Adenosylcobinamide kinase, here from Bacillota, is an enzyme of cobalamin biosynthesis. The site considered is a largely acidic surface formed by two helical segments and their neighboring loops.

The target sequence is: MRFVIGGADSGKRDFVRENYGIDEILMADYDSVLTAKAVYGFHIFIKKLMADGKDIVAVIDEISEENHDITIISTEIGYGVVPMDKGDREWRETVGRTCCYIAKKADEVVRVVCGVGNRIK

The starting design, a 69-residue minibinder, is: MRTLEELKNRYVNAYNRRKARAESGEITPDEAEEQIVAIRKAILRAVEATHGPEAAYEMYAEVKRRGLA

This is the structural model for those sequences.
Amino acid sequence: MRFVIGGADSGKRDFVRENYGIDEILMADYDSVLTAKAVYGFHIFIKKLMADGKDIVAVIDEISEENHDITIISTEIGYGVVPMDKGDREWRETVGRTCCYIAKKADEVVRVVCGVGNRIK
Amino acid sequence: MRTLEELKNRYVNAYNRRKARAESGEITPDEAEEQIVAIRKAILRAVEATHGPEAAYEMYAEVKRRGLA
């Protein structure tokens, strides 16, 4: 399992296409996470898992087991000075914890900044 | 794109894994069936989206014939 992270518009999808030879990258959903070579928008999929009341750890474990060679692309959700409502704060915190869990299970973690990948694991 | 053979093999492995867990008592038979149905649906949707509805029908028919559905 490979984990690719970075800010919005950091060039993560182009980095994956160019460096891993993956042409088709699907939006993360319940089906694509089990079947695709690569998925994007995983931070949005976490929001869906929260709304659906899913055990996120169990979902990540299933992905790791059933689709062990997946590349997961996620936007890093950072702190800002703009006030956030309670739901957005919970989502940000859940994304952070979930990304830590994914990074522990992944064989490779890359952070993309301005289209340049930095392998941090 | 994943191939038909790759998607089929992922389903077969998932089926066998869930059945083995039910036999060992790690999960119940009902839990195993629910999990198998969910992964089969995901795989068949992926086959339909990438290889067309006829290919999805043929894969489902094959796994049923093999006693894996």

Nothing here is measured in the laboratory; the structures are predicted, and each effect is judged from the computed interface.

In the starting model, Arg17, Arg18 and Arg21 on the binder's first helix face target Glu62, Glu65 and Glu66, while binder Arg2 and Arg10 reach target Asn67 and Asp69. The second helix lies against target Asp31, Leu34 and Thr35. Each step modifies the best design so far, called the template, and is compared with it. Only improvements are carried forward.

The verdict on the first change, Arg21Glu, is reduced predicted binding. Binder Arg21 forms a salt bridge with target Glu65, and the variant cannot be placed reliably. Setting one carboxylate opposite another probably turns attraction into repulsion.

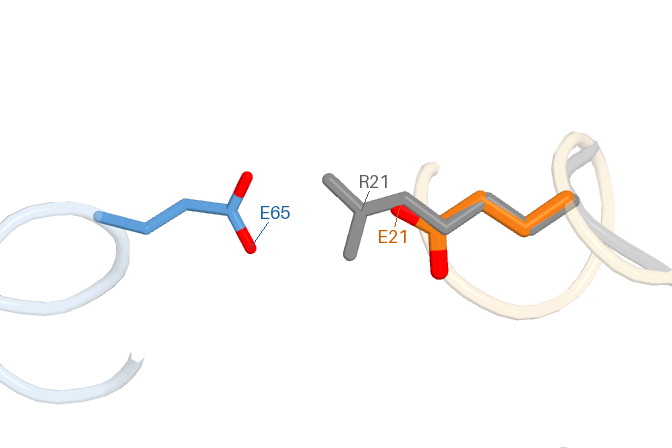
Arg21Glu is overlaid on the template pose near target Glu65, with the old side chain gray, the new one orange and the target blue. These views use one predicted model apiece and draw its polar contacts as dashes; some don't hold up in repeat predictions, and the text doesn't count them.

The expected effect of Ala42His on affinity is detrimental. This second-helix alanine rests against target Asp31, and with histidine no dependable complex emerges. The ring may be too large for the space.

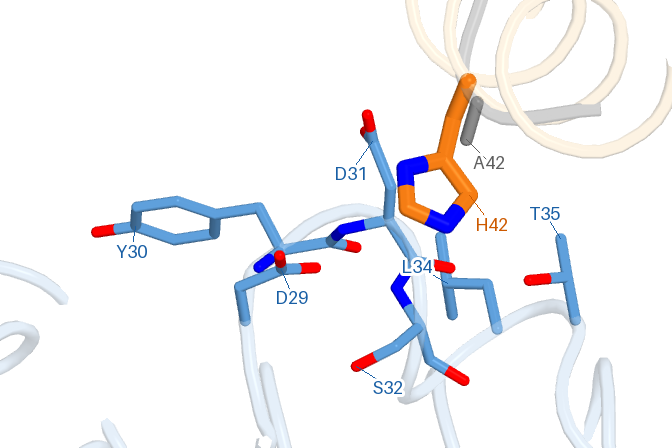
Ala42His is overlaid on the template pose near target Asp31, Leu34 and Thr35.

For Leu7Ile, modelled binding is lower. Leu7, on the binder's first helix, lies against target Thr35, whereas the variant's placement is uncertain. The two side chains are isomers, which suggests that shape matters here.

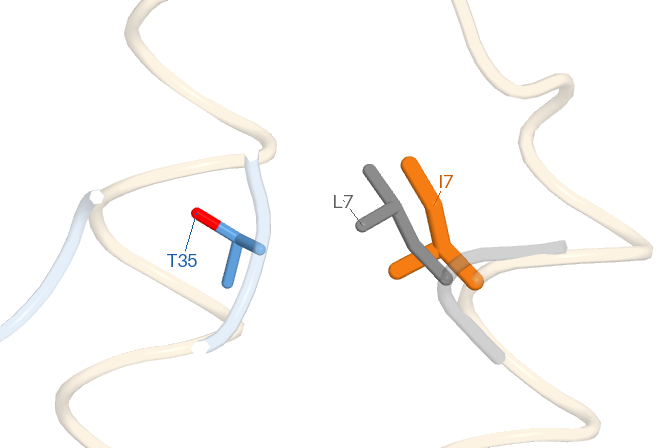
Leu7Ile is overlaid on the template pose beside target Thr35.

With Ala42Gln and Arg45Phe together, predicted engagement of the target wanes. Both original residues contact target Asp31, and no clear binding mode replaces theirs. Phenylalanine cannot keep the arginine's salt bridge and glutamine may crowd the surface, so either could be responsible.

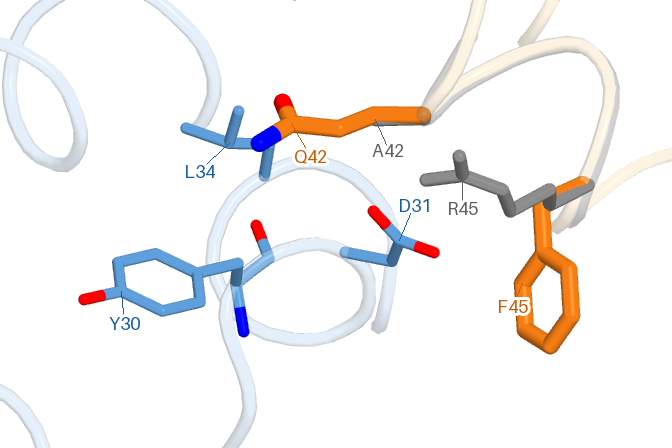
Ala42Gln and Arg45Phe are overlaid on the template pose near target Tyr30, Asp31 and Leu34.

Applied to the template, Ala42Val with His51Tyr strongly favors computed binding, and both are carried forward. Valine keeps the alanine's contact with target Asp31 and also reaches Leu34, a natural partner for a compact hydrophobic group. Binder position 51 has no lasting target contact before or after, and the step does not separate the two contributions.

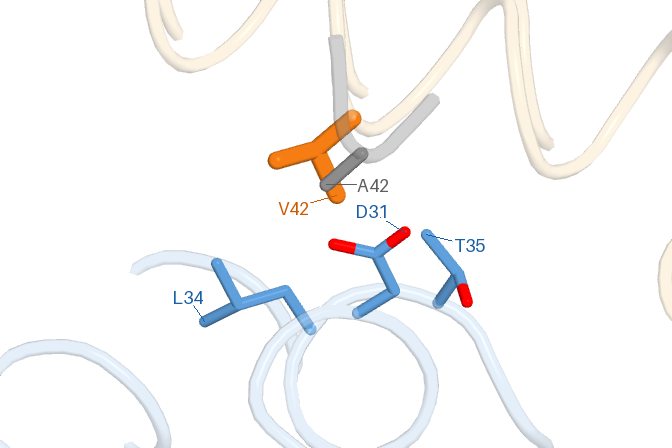
Ala42Val is shown with target Asp31, Leu34 and Thr35.

The verdict on Arg10Ala with Arg17Ile is greatly reduced predicted binding. Binder Arg10 hydrogen-bonds to target Asn67 and the Glu66 backbone and pairs with Asp69, while binder Arg17 bridges target Glu65 and Glu66. Neither replacement side chain can make these polar interactions, and the variant finds no convincing position.

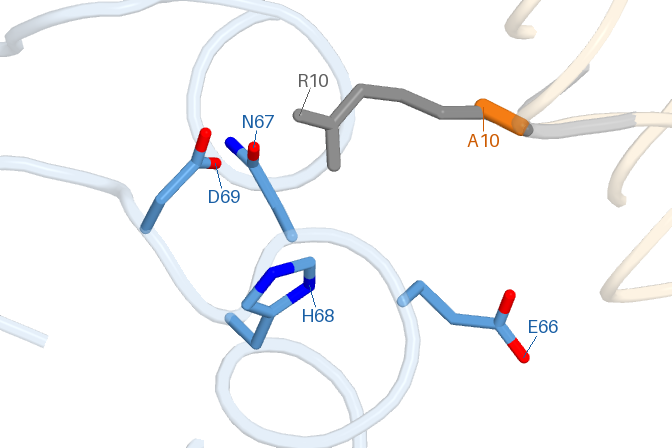
Arg10Ala is overlaid on the template pose near target Glu66, Asn67 and Asp69.

The expected effect of Arg21Ile on affinity is severely detrimental. Isoleucine cannot pair with target Glu65, and the placement becomes uncertain. Since both neutral and acidic replacements lose ground, the salt bridge itself appears valuable.

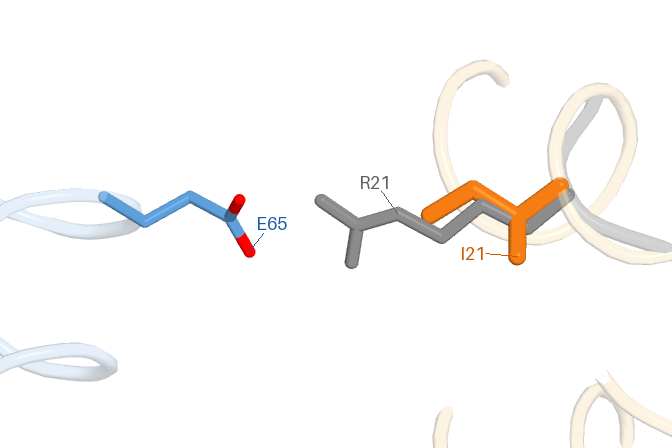
Arg21Ile is overlaid on the template pose beside target Glu65.

For Arg10Glu, modelled binding is much lower. The binder sits differently, with the glutamate against target Lys54 and hydrogen-bonded to the Asp55 backbone. Repulsion from target Asp69, formerly the arginine's partner, may drive the move.

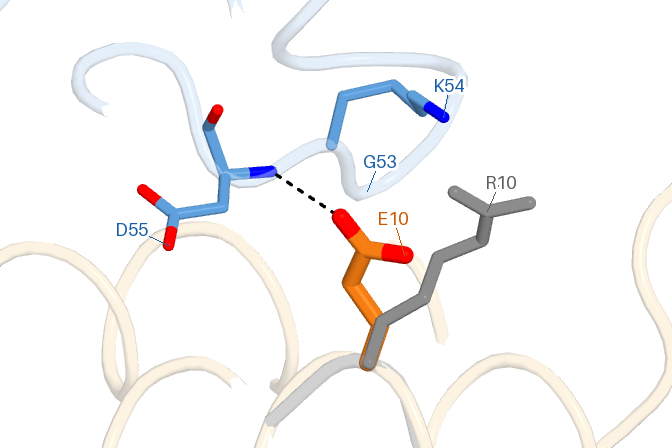
Arg10Glu is shown near target Gly53, Lys54 and Asp55, with the old binder overlaid on the new pose.

With Arg17Glu and Arg45His, predicted engagement wanes sharply. Binder Arg17 pairs with target Glu65 and Glu66, and binder Arg45 with target Asp31; the variant has no reliable placement. Disturbing the charge pairing of both helices at once probably explains the loss.

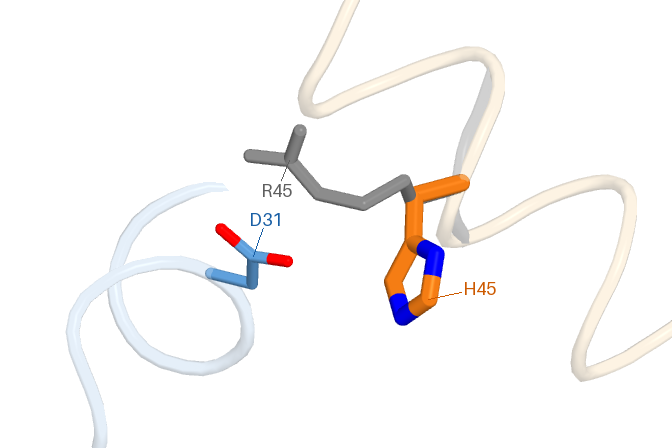
Arg45His is overlaid on the template pose beside target Asp31.

Applied to the template, Arg10Met favors computed binding and is retained. Methionine gives up the arginine's hydrogen bonds and salt bridge and settles against target Thr35 and Asn67. Binder Met1 gains contact with target Glu24, and binder Arg2 trades a hydrogen bond to the backbone of target Ala36 for packing against that residue. A flexible, well-fitting side chain seems able to outweigh charge at position 10.

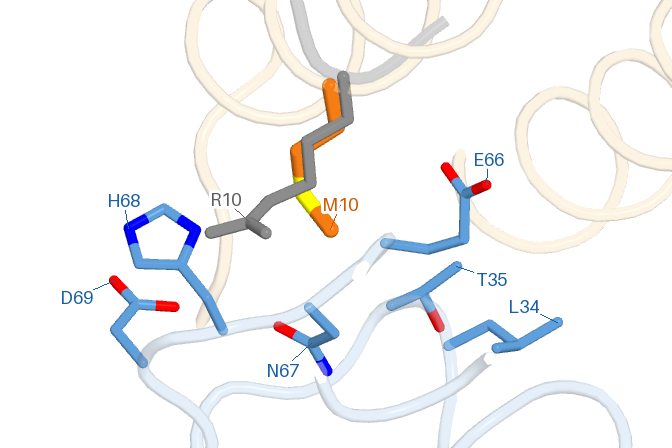
Arg10Met is shown with target Thr35, Glu66, Asn67 and Asp69.

The verdict on Lys8Leu with Ile39Arg is improved predicted binding, and both enter the template. On the second helix, Ile39 only grazes target Leu34 and Glu66. Arginine lies against both, hydrogen-bonds to their backbones and forms a salt bridge with Glu66, plausibly linking the site's two helical segments. Binder position 8 makes no persistent target contact in either form, but may contribute indirectly.

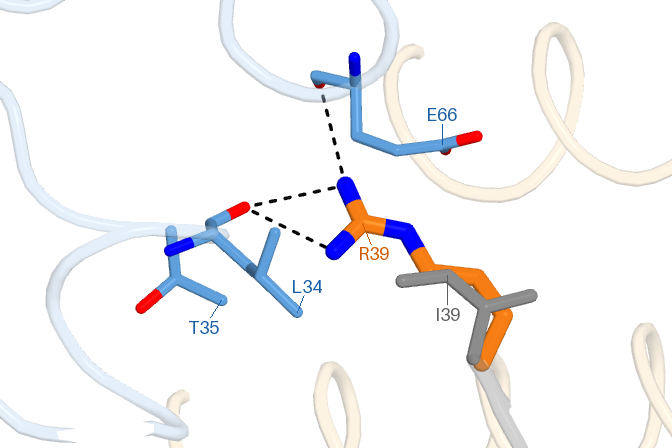
Ile39Arg is shown with target Leu34, Thr35 and Glu66.

The expected effect of Arg2Glu with Val42Gln on affinity is strongly detrimental. Arg2, in the binder's N-terminal loop, hydrogen-bonds to target Asn67 and the Thr35 backbone and pairs with Asp69. The variant yields no trustworthy complex; glutamate may repel target Asp69, and glutamine may fit poorly where valine meets target Asp31 and Leu34.

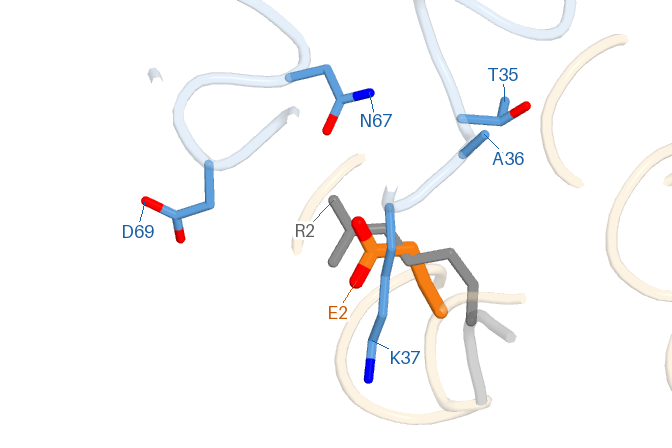
Arg2Glu is shown with target Thr35, Ala36, Lys37, Asn67 and Asp69.

For Arg2His with Ala14Tyr, modelled binding is far lower. Histidine still hydrogen-bonds to target Asn67 but loses the Asp69 salt bridge, while tyrosine, on the first helix, meets target Glu66 more fully than alanine. Binder Met10 also leaves target Thr35. These losses may outweigh the gains, which include a salt bridge from binder Arg39 to target Glu62.

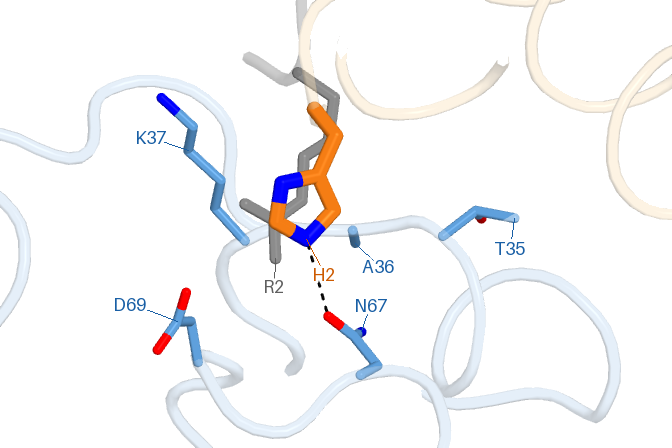
Arg2His is shown with target Thr35, Ala36, Lys37, Asn67 and Asp69.

Predicted engagement by the Met10Tyr variant falls steeply. Tyrosine abandons target Thr35 and Asn67 to rest on His68 and hydrogen-bond to Asp69, and binder Arg39 loses its hydrogen bond to the target Glu66 backbone. The rigid ring apparently cannot settle where methionine does.

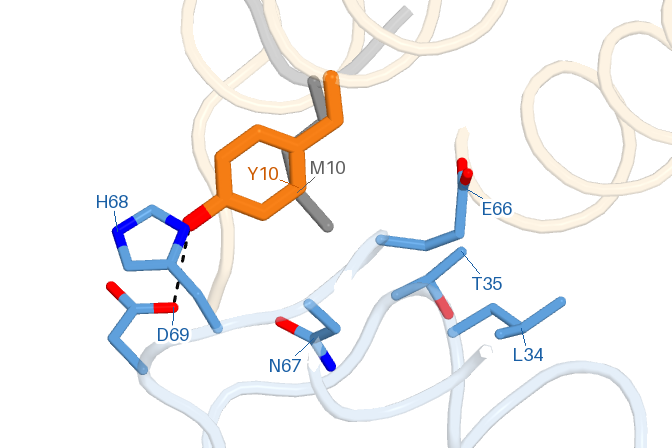
Met10Tyr is shown with target Thr35, Asn67, His68 and Asp69.

Applied to the template, Arg2Val with Glu6Ala strongly disfavors computed binding. Valine merely brushes target Thr35 and Lys37, and alanine loses the glutamate's faint contact with Lys37. Binder Met10 and Arg39 also lose interactions, suggesting that the polar network of Arg2 may steady the wider interface.

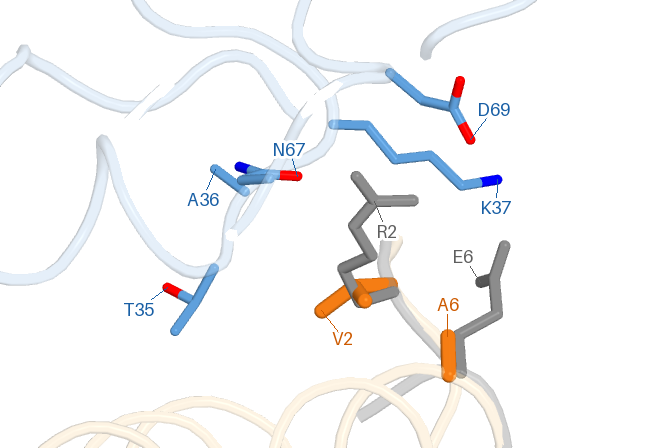
Arg2Val and Glu6Ala are shown with target Thr35, Lys37, Asn67 and Asp69.

The verdict on Arg17His with Arg45Asn is greatly reduced predicted binding. Histidine only skims target Glu66 and asparagine has no lasting partner, so these positions lose their salt bridges to target Glu65, Glu66 and Asp31. Both replacements probably lack the necessary reach and charge.

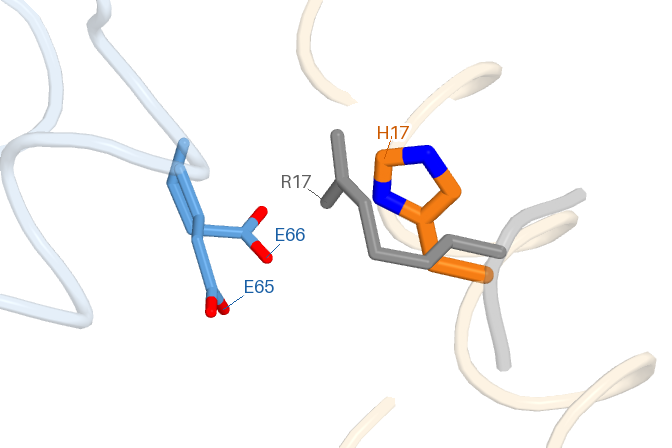
Arg17His is shown with target Glu65 and Glu66.

The expected effect of Leu7Ala on affinity is severely detrimental. Leucine has only a glancing contact with target Thr35 in this template, and alanine has no steady one. Contacts also shift around the binder's N-terminus, but these small differences do not explain so large a loss.

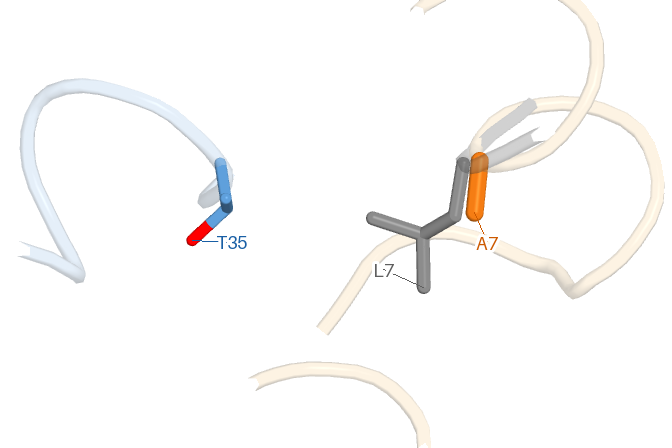
Leu7Ala is shown beside target Thr35.

For Ala14His with Val42His, modelled binding is much lower. Binder His14 gains a hydrogen bond to target Glu66, but binder Arg39 no longer packs there. Binder His42 touches target Asp31, Leu34 and Thr35 only lightly, again suggesting that a ring fits this position poorly, though either change could be at fault.

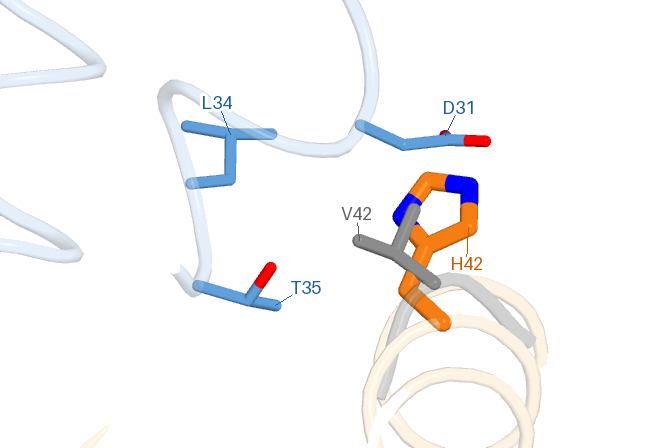
Val42His is shown with target Asp31, Leu34 and Thr35.

With Met10Pro and Arg39Ala, predicted engagement drops sharply, and the binder cannot be placed with confidence. Proline may distort the first helix where methionine meets target Thr35 and Asn67, while alanine cannot reproduce the arginine's bonds to target Leu34 and Glu66.

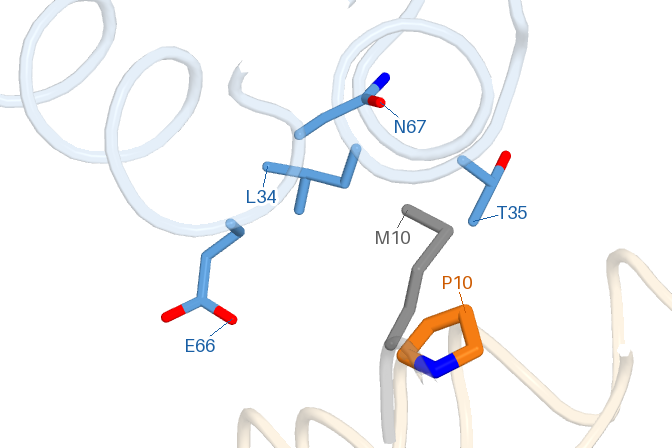
Met10Pro is overlaid on the template pose near target Leu34, Thr35, Glu66 and Asn67.

The best design carries Lys8Leu, Arg10Met, Ile39Arg, Ala42Val and His51Tyr. It is predicted to bind far better than the starting design, with a confidently modelled interface.

Its sequence is: MRTLEELLNMYVNAYNRRKARAESGEITPDEAEEQIVARRKVILRAVEATYGPEAAYEMYAEVKRRGLA

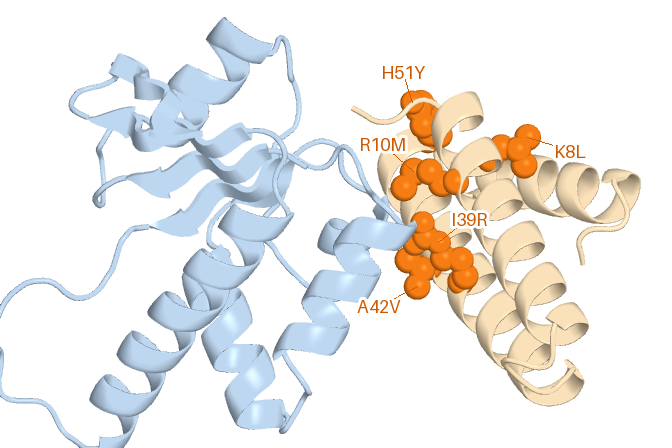
The final complex is shown with the target pale blue, the binder pale orange and the changed side chains as orange spheres.

Against this target, the predictions favor long, positively charged side chains facing the acidic residues: binder Arg2 at target Asp69, Arg17 and Arg21 at target Glu65, Arg39 at target Glu66 and the Leu34 backbone, and Arg45 at target Asp31. Of these, only Arg21 is tested alone; binder Arg18 also pairs with target Glu66 but is never varied. Among these charges, the models prefer well-fitting hydrophobic groups on the binder, with leucine at position 7, flexible methionine at 10 and compact valine at 42. They disfavor acidic residues opposite the target's carboxylates, shorter or neutral substitutes for the retained arginines, and bulky rings at positions 10 and 42.